# Nanobody substitutions against a Streptococcus bacteriocin immunity protein

The target is a bacteriocin immunity protein from Streptococcus.

Target sequence: MIKATKDDFYKHLSAVYNLPKGQISEELKQMILEFAKGLEKEENLYLLASRVNRYTVPELLSFGSRAPKELVNLSTYLLELEKTYRLFAIGLEDL

Starting nanobody, numbered sequentially along the chain: DVQLQASGGGSVQAGGSLRLSCVASQNQLGSGFLGWYRQVPGSQRERVALIFPESASDAGSVEGRFTISRDNAKNSIYLQMNNLKPEDSAVYYCRALDRGRYWGQGTQVTVSS

Structure prediction before any mutation:
Amino acid sequence: MIKATKDDFYKHLSAVYNLPKGQISEELKQMILEFAKGLEKEENLYLLASRVNRYTVPELLSFGSRAPKELVNLSTYLLELEKTYRLFAIGLEDL
Amino acid sequence: DVQLQASGGGSVQAGGSLRLSCVASQNQLGSGFLGWYRQVPGSQRERVALIFPESASDAGSVEGRFTISRDNAKNSIYLQMNNLKPEDSAVYYCRALDRGRYWGQGTQVTVSS
């Protein structure tokens, strides 16, 4: 389980945003930027992870095995945050 | 890995201003999330300003006294620091958030009362 930090979040968002044109949809790219702009004021990074993953999972499914590794890395990071949140919500996480 | 070189530090009296510069060794500053950080000996580094892709400038943190800006033609970012206070004394670093973990040498800022 991992602890959310804004710098780690920014790192993953930036890596996906920097992908060459055409490797992700322009819709996802724009959403990544909007999430990044709101991140500094975000109080619950675990819930933010759930919201971001709503946009990344459909894109990953459309790519299958051809997904850019940066998108896979972002989705993996977000899933680990969501896992930590679920454990916290049921009292199993010592955060 | 992008190598970034910060400069422009020095000594200034409280209330003064300084402008720090950061130049990349490679022409890749314009597409990333870029930030300025500072560190006082014995403490962890803290981010004091962040600029997003497509922005030419952004208000930094630190009570609104710092402003980050970008000049893609010069492959550079800047930190304008106004109304400096002694607690702003630190080594200042610039970084591309998605690339590399090396901080470089930084530039020393010293604010005397």

All structures and binding changes here are computed, and none has been confirmed by measurement.

## CDR2 and its neighbours

Does the Glu54Val mutant lose affinity for the target? Yes, it is predicted to bind less well than the baseline, the best design so far and here the starting nanobody. In CDR2, Glu54 only grazes target Tyr17 and Leu33, and the valine mutant cannot be placed reliably. Such light contact does not explain the loss.

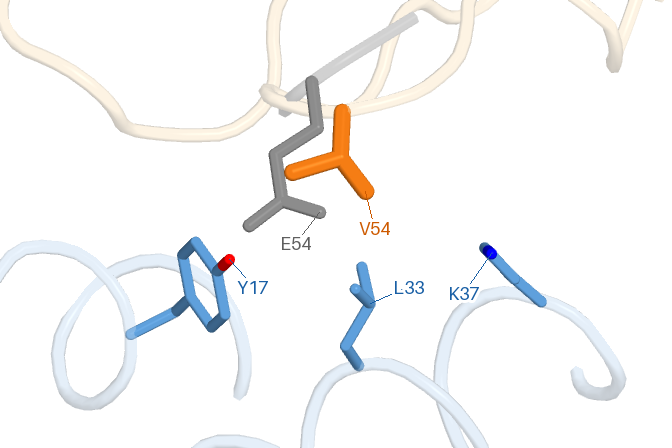
Glu54Val near target Tyr17, Leu33 and Lys37, with the old side chain gray, the new one orange and target residues blue. Here and below, any dashes link polar atoms that lie close in one sampled model; the text goes by what most predictions agree on, which may be fewer bonds.

Should Leu50Tyr + Leu97Lys be considered a gain-of-binding mutant? No, predicted binding falls sharply. Leu50 in CDR2 and Leu97 in CDR3 both rest against target Tyr10, and the mutant has no dependable pose. A larger ring and a charge may disrupt this hydrophobic cluster, though their effects cannot be separated.

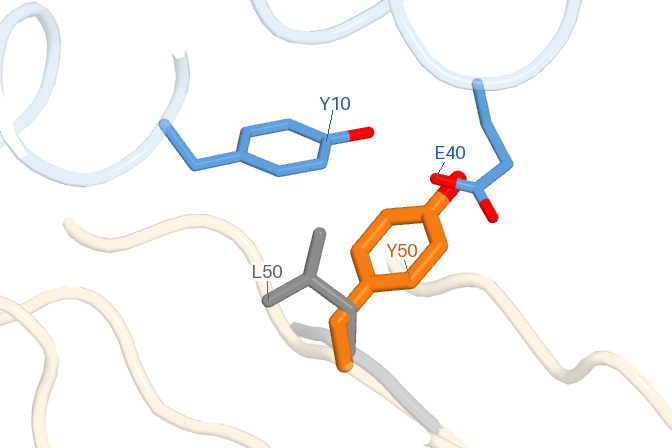
Leu50Tyr, overlaid on the earlier pose, with target Tyr10 and Glu40.

How does Gly32Ser + Glu54Tyr + Asp98Val change binding? It severely erodes predicted binding, leaving the pose uncertain. Gly32 in CDR1 brushes target Ser14 and Asn18, and Glu54 is similarly peripheral. Asp98 in CDR3 hydrogen-bonds to those same two residues and lies against target Ser14 and Ala15. Valine's side chain cannot make these bonds, but any of the substitutions could be responsible.

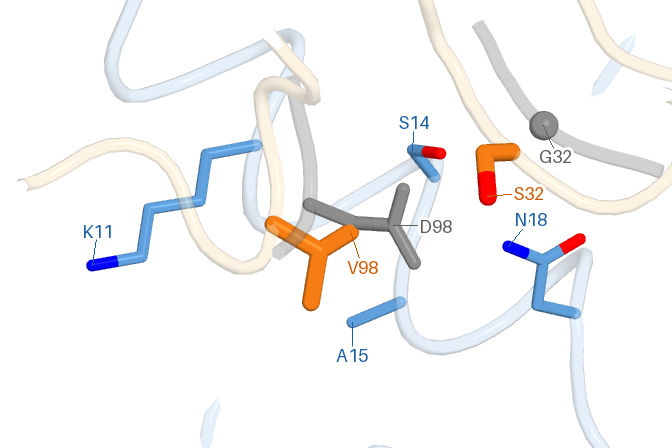
Asp98Val and Gly32Ser, overlaid on the earlier pose, with target Ser14, Ala15 and Asn18.

## CDR1, CDR2 and CDR3 along the target's helices

Is Phe33Leu + Leu50His something I'd regret ordering? Probably, since predicted binding is much worse and no clear pose emerges. Phe33 in CDR1 nestles against target Tyr10, Ser14, Tyr17 and Ala36, and its backbone hydrogen-bonds to Ser14. Leucine may underfill that space, while histidine at binder position 50 brings polarity beside target Tyr10.

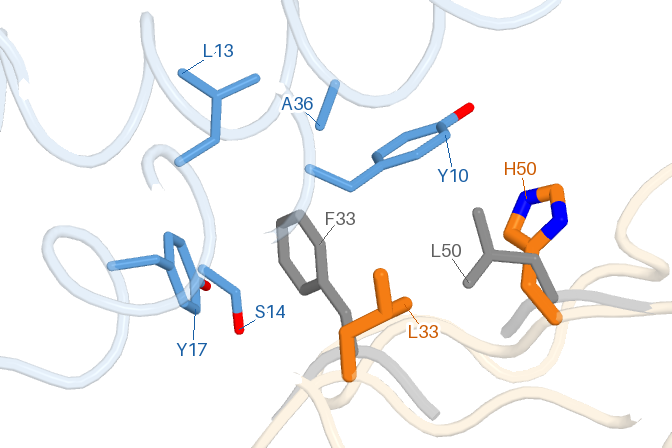
Phe33Leu and Leu50His, overlaid on the earlier pose, with target Tyr10, Ser14, Tyr17 and Ala36.

Does Asp98Tyr represent an improvement? No, it is a large predicted regression. Aspartate fits closely against target Ser14 and Ala15 and hydrogen-bonds to Ser14 and Asn18, whereas the tyrosine mutant finds no convincing placement. The ring is plausibly too bulky so near the helix.

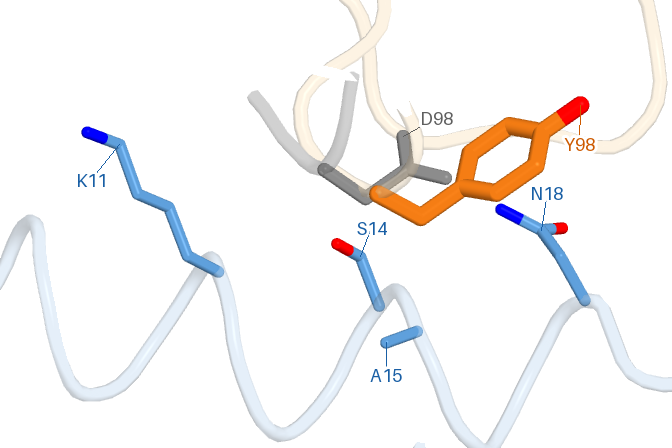
Asp98Tyr with target Lys11, Ser14, Ala15 and Asn18.

True or false: with Phe33Glu + Pro53Gln, the nanobody no longer binds as well as the baseline? True, it is predicted to bind far less well. Phe33 and CDR2's Pro53 both lean on target Tyr17, and the mutant's pose is unresolved. Polar replacements probably suit this aromatic surface poorly, and losing proline may also loosen the loop.

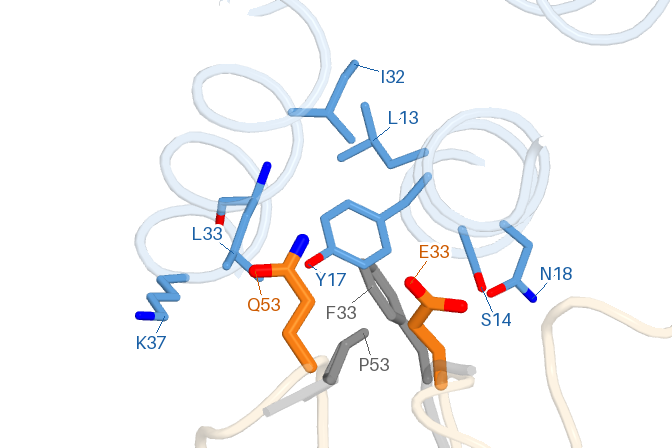
Phe33Glu and Pro53Gln, overlaid on the earlier pose, with target Ser14, Tyr17 and Leu33.

Does the Glu54Met mutant lose affinity? Yes, the predicted loss is large, and the complex cannot be modelled with confidence. As with valine, the faint original contacts with target Tyr17 and Leu33 give no explanation. Both substitutions remove a negative charge, which may matter here.

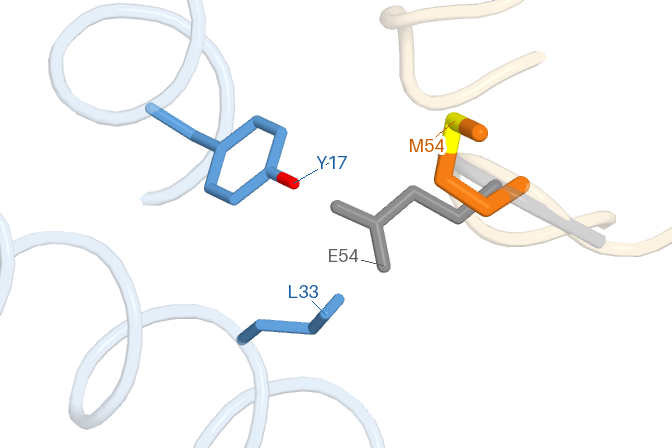
Glu54Met with target Tyr17 and Leu33.

Should Ser31Phe + Phe33Val + Leu50Phe be considered a gain-of-binding mutant? No, it is predicted to lose heavily and has no trustworthy pose. In CDR1, it gives up Ser31's side-chain hydroxyl, where the baseline hydrogen-bonds to target Asn18, and shrinks the central Phe33. It also enlarges Leu50 beside target Tyr10. Any of these could spoil the fit.

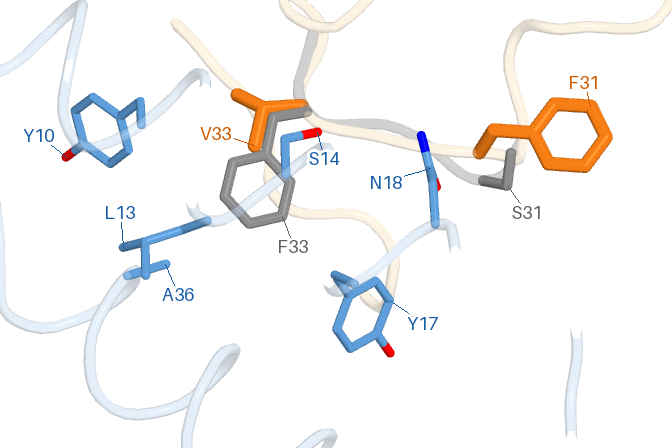
Phe33Val and Ser31Phe, overlaid on the earlier pose, with target Tyr10, Ser14, Tyr17 and Asn18.

What does Pro53Arg + Glu54Asp + Leu97Arg do to binding? It greatly weakens predicted binding, and the pose becomes unreliable. Long, charged arginines replace the nonpolar residues touching target Tyr17 and Tyr10. They seem likelier causes than shortening the lightly engaged Glu54, but this mutant cannot settle that.

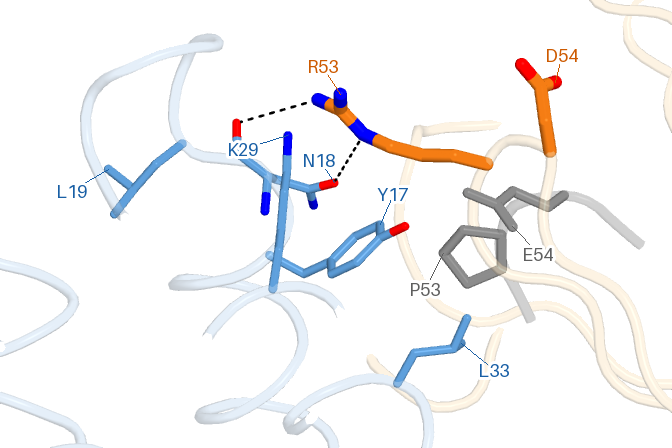
Pro53Arg and Glu54Asp with target Tyr17, Lys29 and Leu33.

Would I regret ordering Gly32Ser + Phe33Leu + Asp98Leu? Probably, as computed binding drops steeply, with no settled pose. All three positions adjoin target Ser14. The mutant adds a side chain at Gly32, removes Phe33's ring and gives up Asp98's hydrogen-bonding group, so the blame cannot be assigned to one.

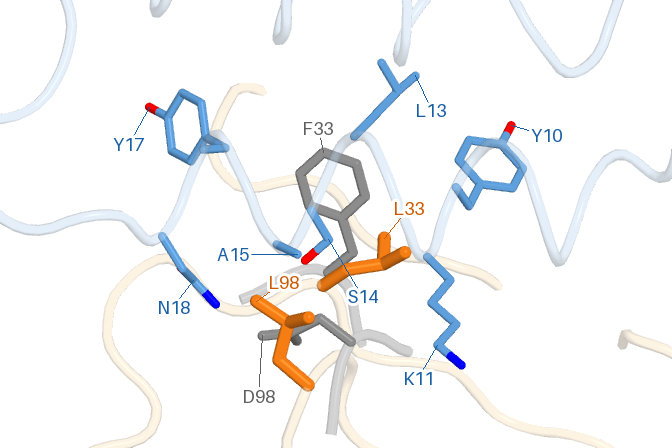
Phe33Leu and Asp98Leu, overlaid on the earlier pose, with target Ser14, Ala15, Tyr17 and Asn18.

## CDR3 beside target Tyr10

Does Leu97Phe represent an improvement? Yes, predicted binding improves, and this mutant becomes the baseline. Phenylalanine keeps leucine's contact with target Tyr10, and nearby binder Arg95 gains a salt bridge to target Asp7. The flat ring may fit the tyrosine better and settle CDR3 into a position that allows the charge pair.

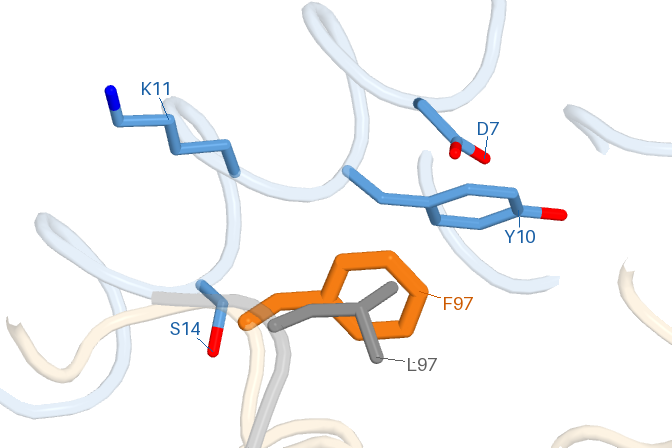
Leu97Phe with target Asp7, Tyr10, Lys11 and Ser14.

## The rim near target Asn18 and Lys37

True or false: with Ser31Asn + Ser57Ile, the nanobody binds less well than the baseline? False, it is predicted to bind better, and both substitutions carry forward. In the Phe97 baseline, Ser31 only skims target Tyr17 and Asn18, whereas Asn31 makes a backbone hydrogen bond to Asn18. In CDR2, Ser57 has no lasting contact, while isoleucine just reaches target Lys37. Either small addition might account for the gain.

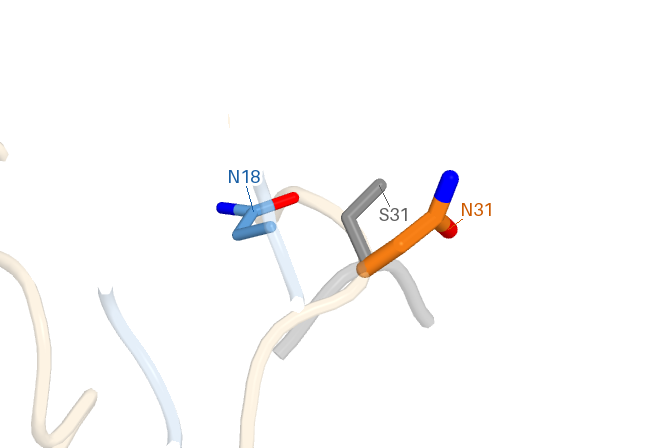
Ser31Asn with target Asn18.

Does the Glu54Asp + Asp98Pro + Gly100Asp mutant lose affinity? No, it gains predicted affinity and becomes the baseline. Glu54 merely brushes target Leu33, but the shorter Asp54 lies against target Lys37 and forms a salt bridge with it, despite the like charge of target Glu34 nearby. Pro98 gives up aspartate's hydrogen bonds and sits against target Lys11, Ser14 and Ala15, perhaps stiffening CDR3. In the same loop, Asp100 lightly touches target Lys11, where glycine had no steady contact.

Other contacts shift too. Binder Ile57 now meets target Glu40, and Phe97 adds contact with target Lys11 and a backbone hydrogen bond to Ser14. Binder Asn31 and Phe33 lose their backbone bonds to the target. No single substitution can take the credit, but Asp54, seen earlier in a losing mutant, is evidently acceptable in this setting.

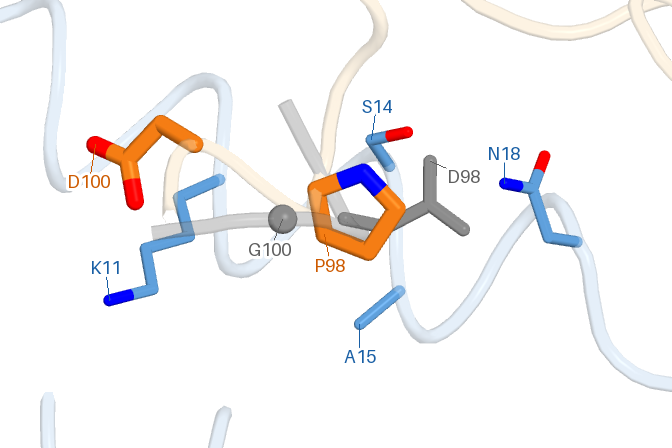
Asp98Pro and Gly100Asp with target Lys11, Ser14, Ala15 and Asn18.

## Aromatic contacts and charge pairs

Should Phe33Tyr + Ser55Pro be considered a gain-of-binding mutant? No, predicted binding is far weaker and the pose is in doubt. Phe33 is now surrounded by target Leu13, Ser14, Tyr17 and Ala36, which may leave no room for a hydroxyl. Ser55 hardly contacts target Lys37, but proline there could distort CDR2.

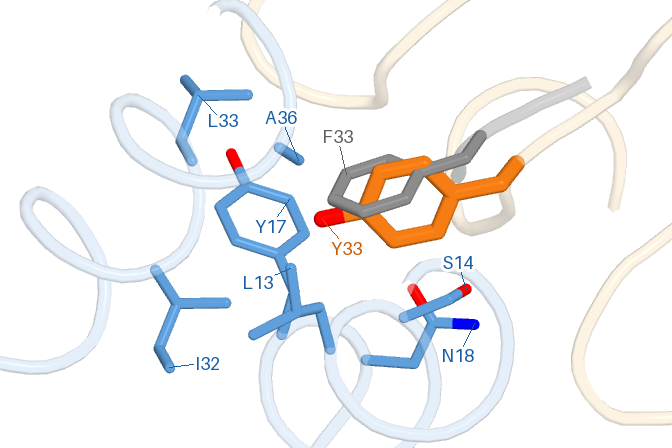
Phe33Tyr, overlaid on the earlier pose, with target Leu13, Ser14, Tyr17 and Ala36.

How does Asp54Phe + Arg95Gln change binding? It strongly erodes predicted binding, and no credible pose remains. The baseline pairs Asp54 with target Lys37 and Arg95 with target Asp7. Neutral replacements can form neither salt bridge, a likely cause, although the share of each is unknown.

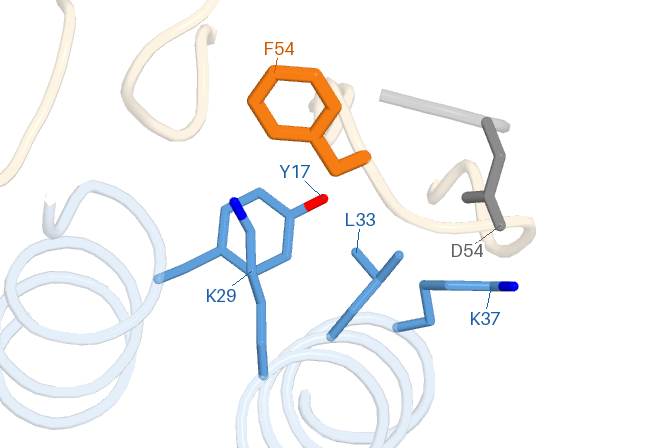
Asp54Phe, overlaid on the earlier pose, with target Tyr17, Leu33 and Lys37.

Is Phe97Trp something I'd regret ordering? Probably, because predicted binding is much worse. Phe97 fits against target Tyr10 and Lys11 while its backbone bonds to Ser14, but the tryptophan mutant cannot be positioned with confidence. Since phenylalanine outperforms both leucine and tryptophan, the site seems to suit an aromatic ring of limited size.

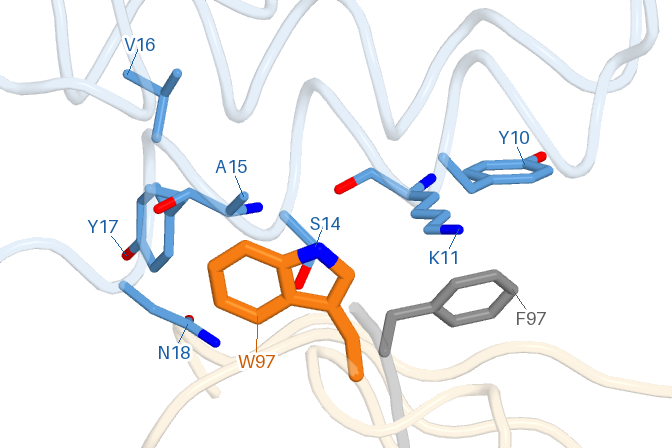
Phe97Trp, overlaid on the earlier pose, with target Tyr10, Lys11 and Ser14.

Does Phe52Arg + Ser55Tyr + Phe97His represent an improvement? No, it is a major predicted regression with an undetermined pose. Phe52 in CDR2 spans target Tyr10, Leu33, Ala36 and Lys37, where arginine would bring positive charge beside a lysine. Tyr55 adds bulk at the edge, and His97 is smaller and more polar than phenylalanine. Losing both phenylalanines around target Tyr10 is a plausible explanation.

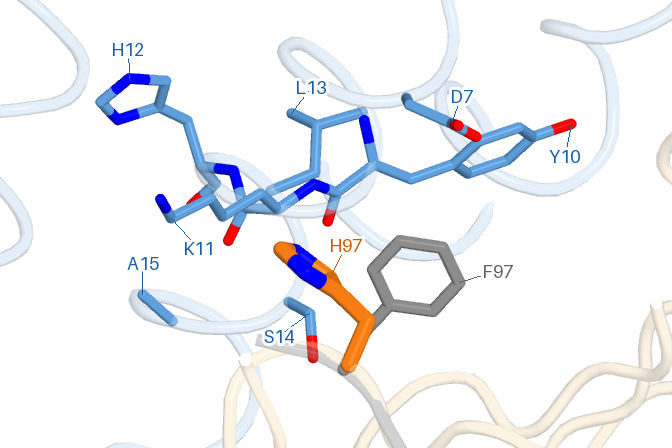
Phe97His, overlaid on the earlier pose, with target Tyr10, Lys11 and Ser14.

## The whole interface

The best design carries Ser31Asn + Glu54Asp + Ser57Ile + Leu97Phe + Asp98Pro + Gly100Asp. It is predicted to bind far better than the starting nanobody, and its modelled interface is moderately confident.

Final sequence: DVQLQASGGGSVQAGGSLRLSCVASQNQLGNGFLGWYRQVPGSQRERVALIFPDSAIDAGSVEGRFTISRDNAKNSIYLQMNNLKPEDSAVYYCRAFPRDRYWGQGTQVTVSS

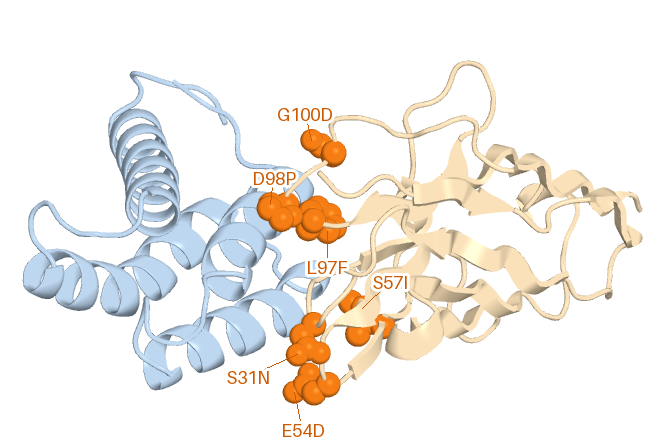
The final complex, with the target pale blue, the binder pale orange and side chains that differ from the start as orange spheres.

The predictions favor a closely fitted hydrophobic centre. Binder Leu50, Phe52 and Phe97 gather around target Tyr10, while Phe33 and Pro53 cover target Tyr17. A compact Pro98 suits the helix surface at target Lys11, Ser14 and Ala15, and Ile57 adds contact with target Glu40.

Around that centre, they favor complementary charges and hydrogen bonds. Framework Arg47 pairs with target Asp7 and Glu40, binder Tyr37 and Arg95 also engage Asp7, and binder Asp54 meets target Lys37.

The predictions argue against tryptophan at binder position 97, tyrosine at 98 and hydrophobic side chains at 54. Replacing Phe33 or Leu50, or putting charge into the hydrophobic centre, also looks unfavorable, though that evidence comes only from mutants with several substitutions.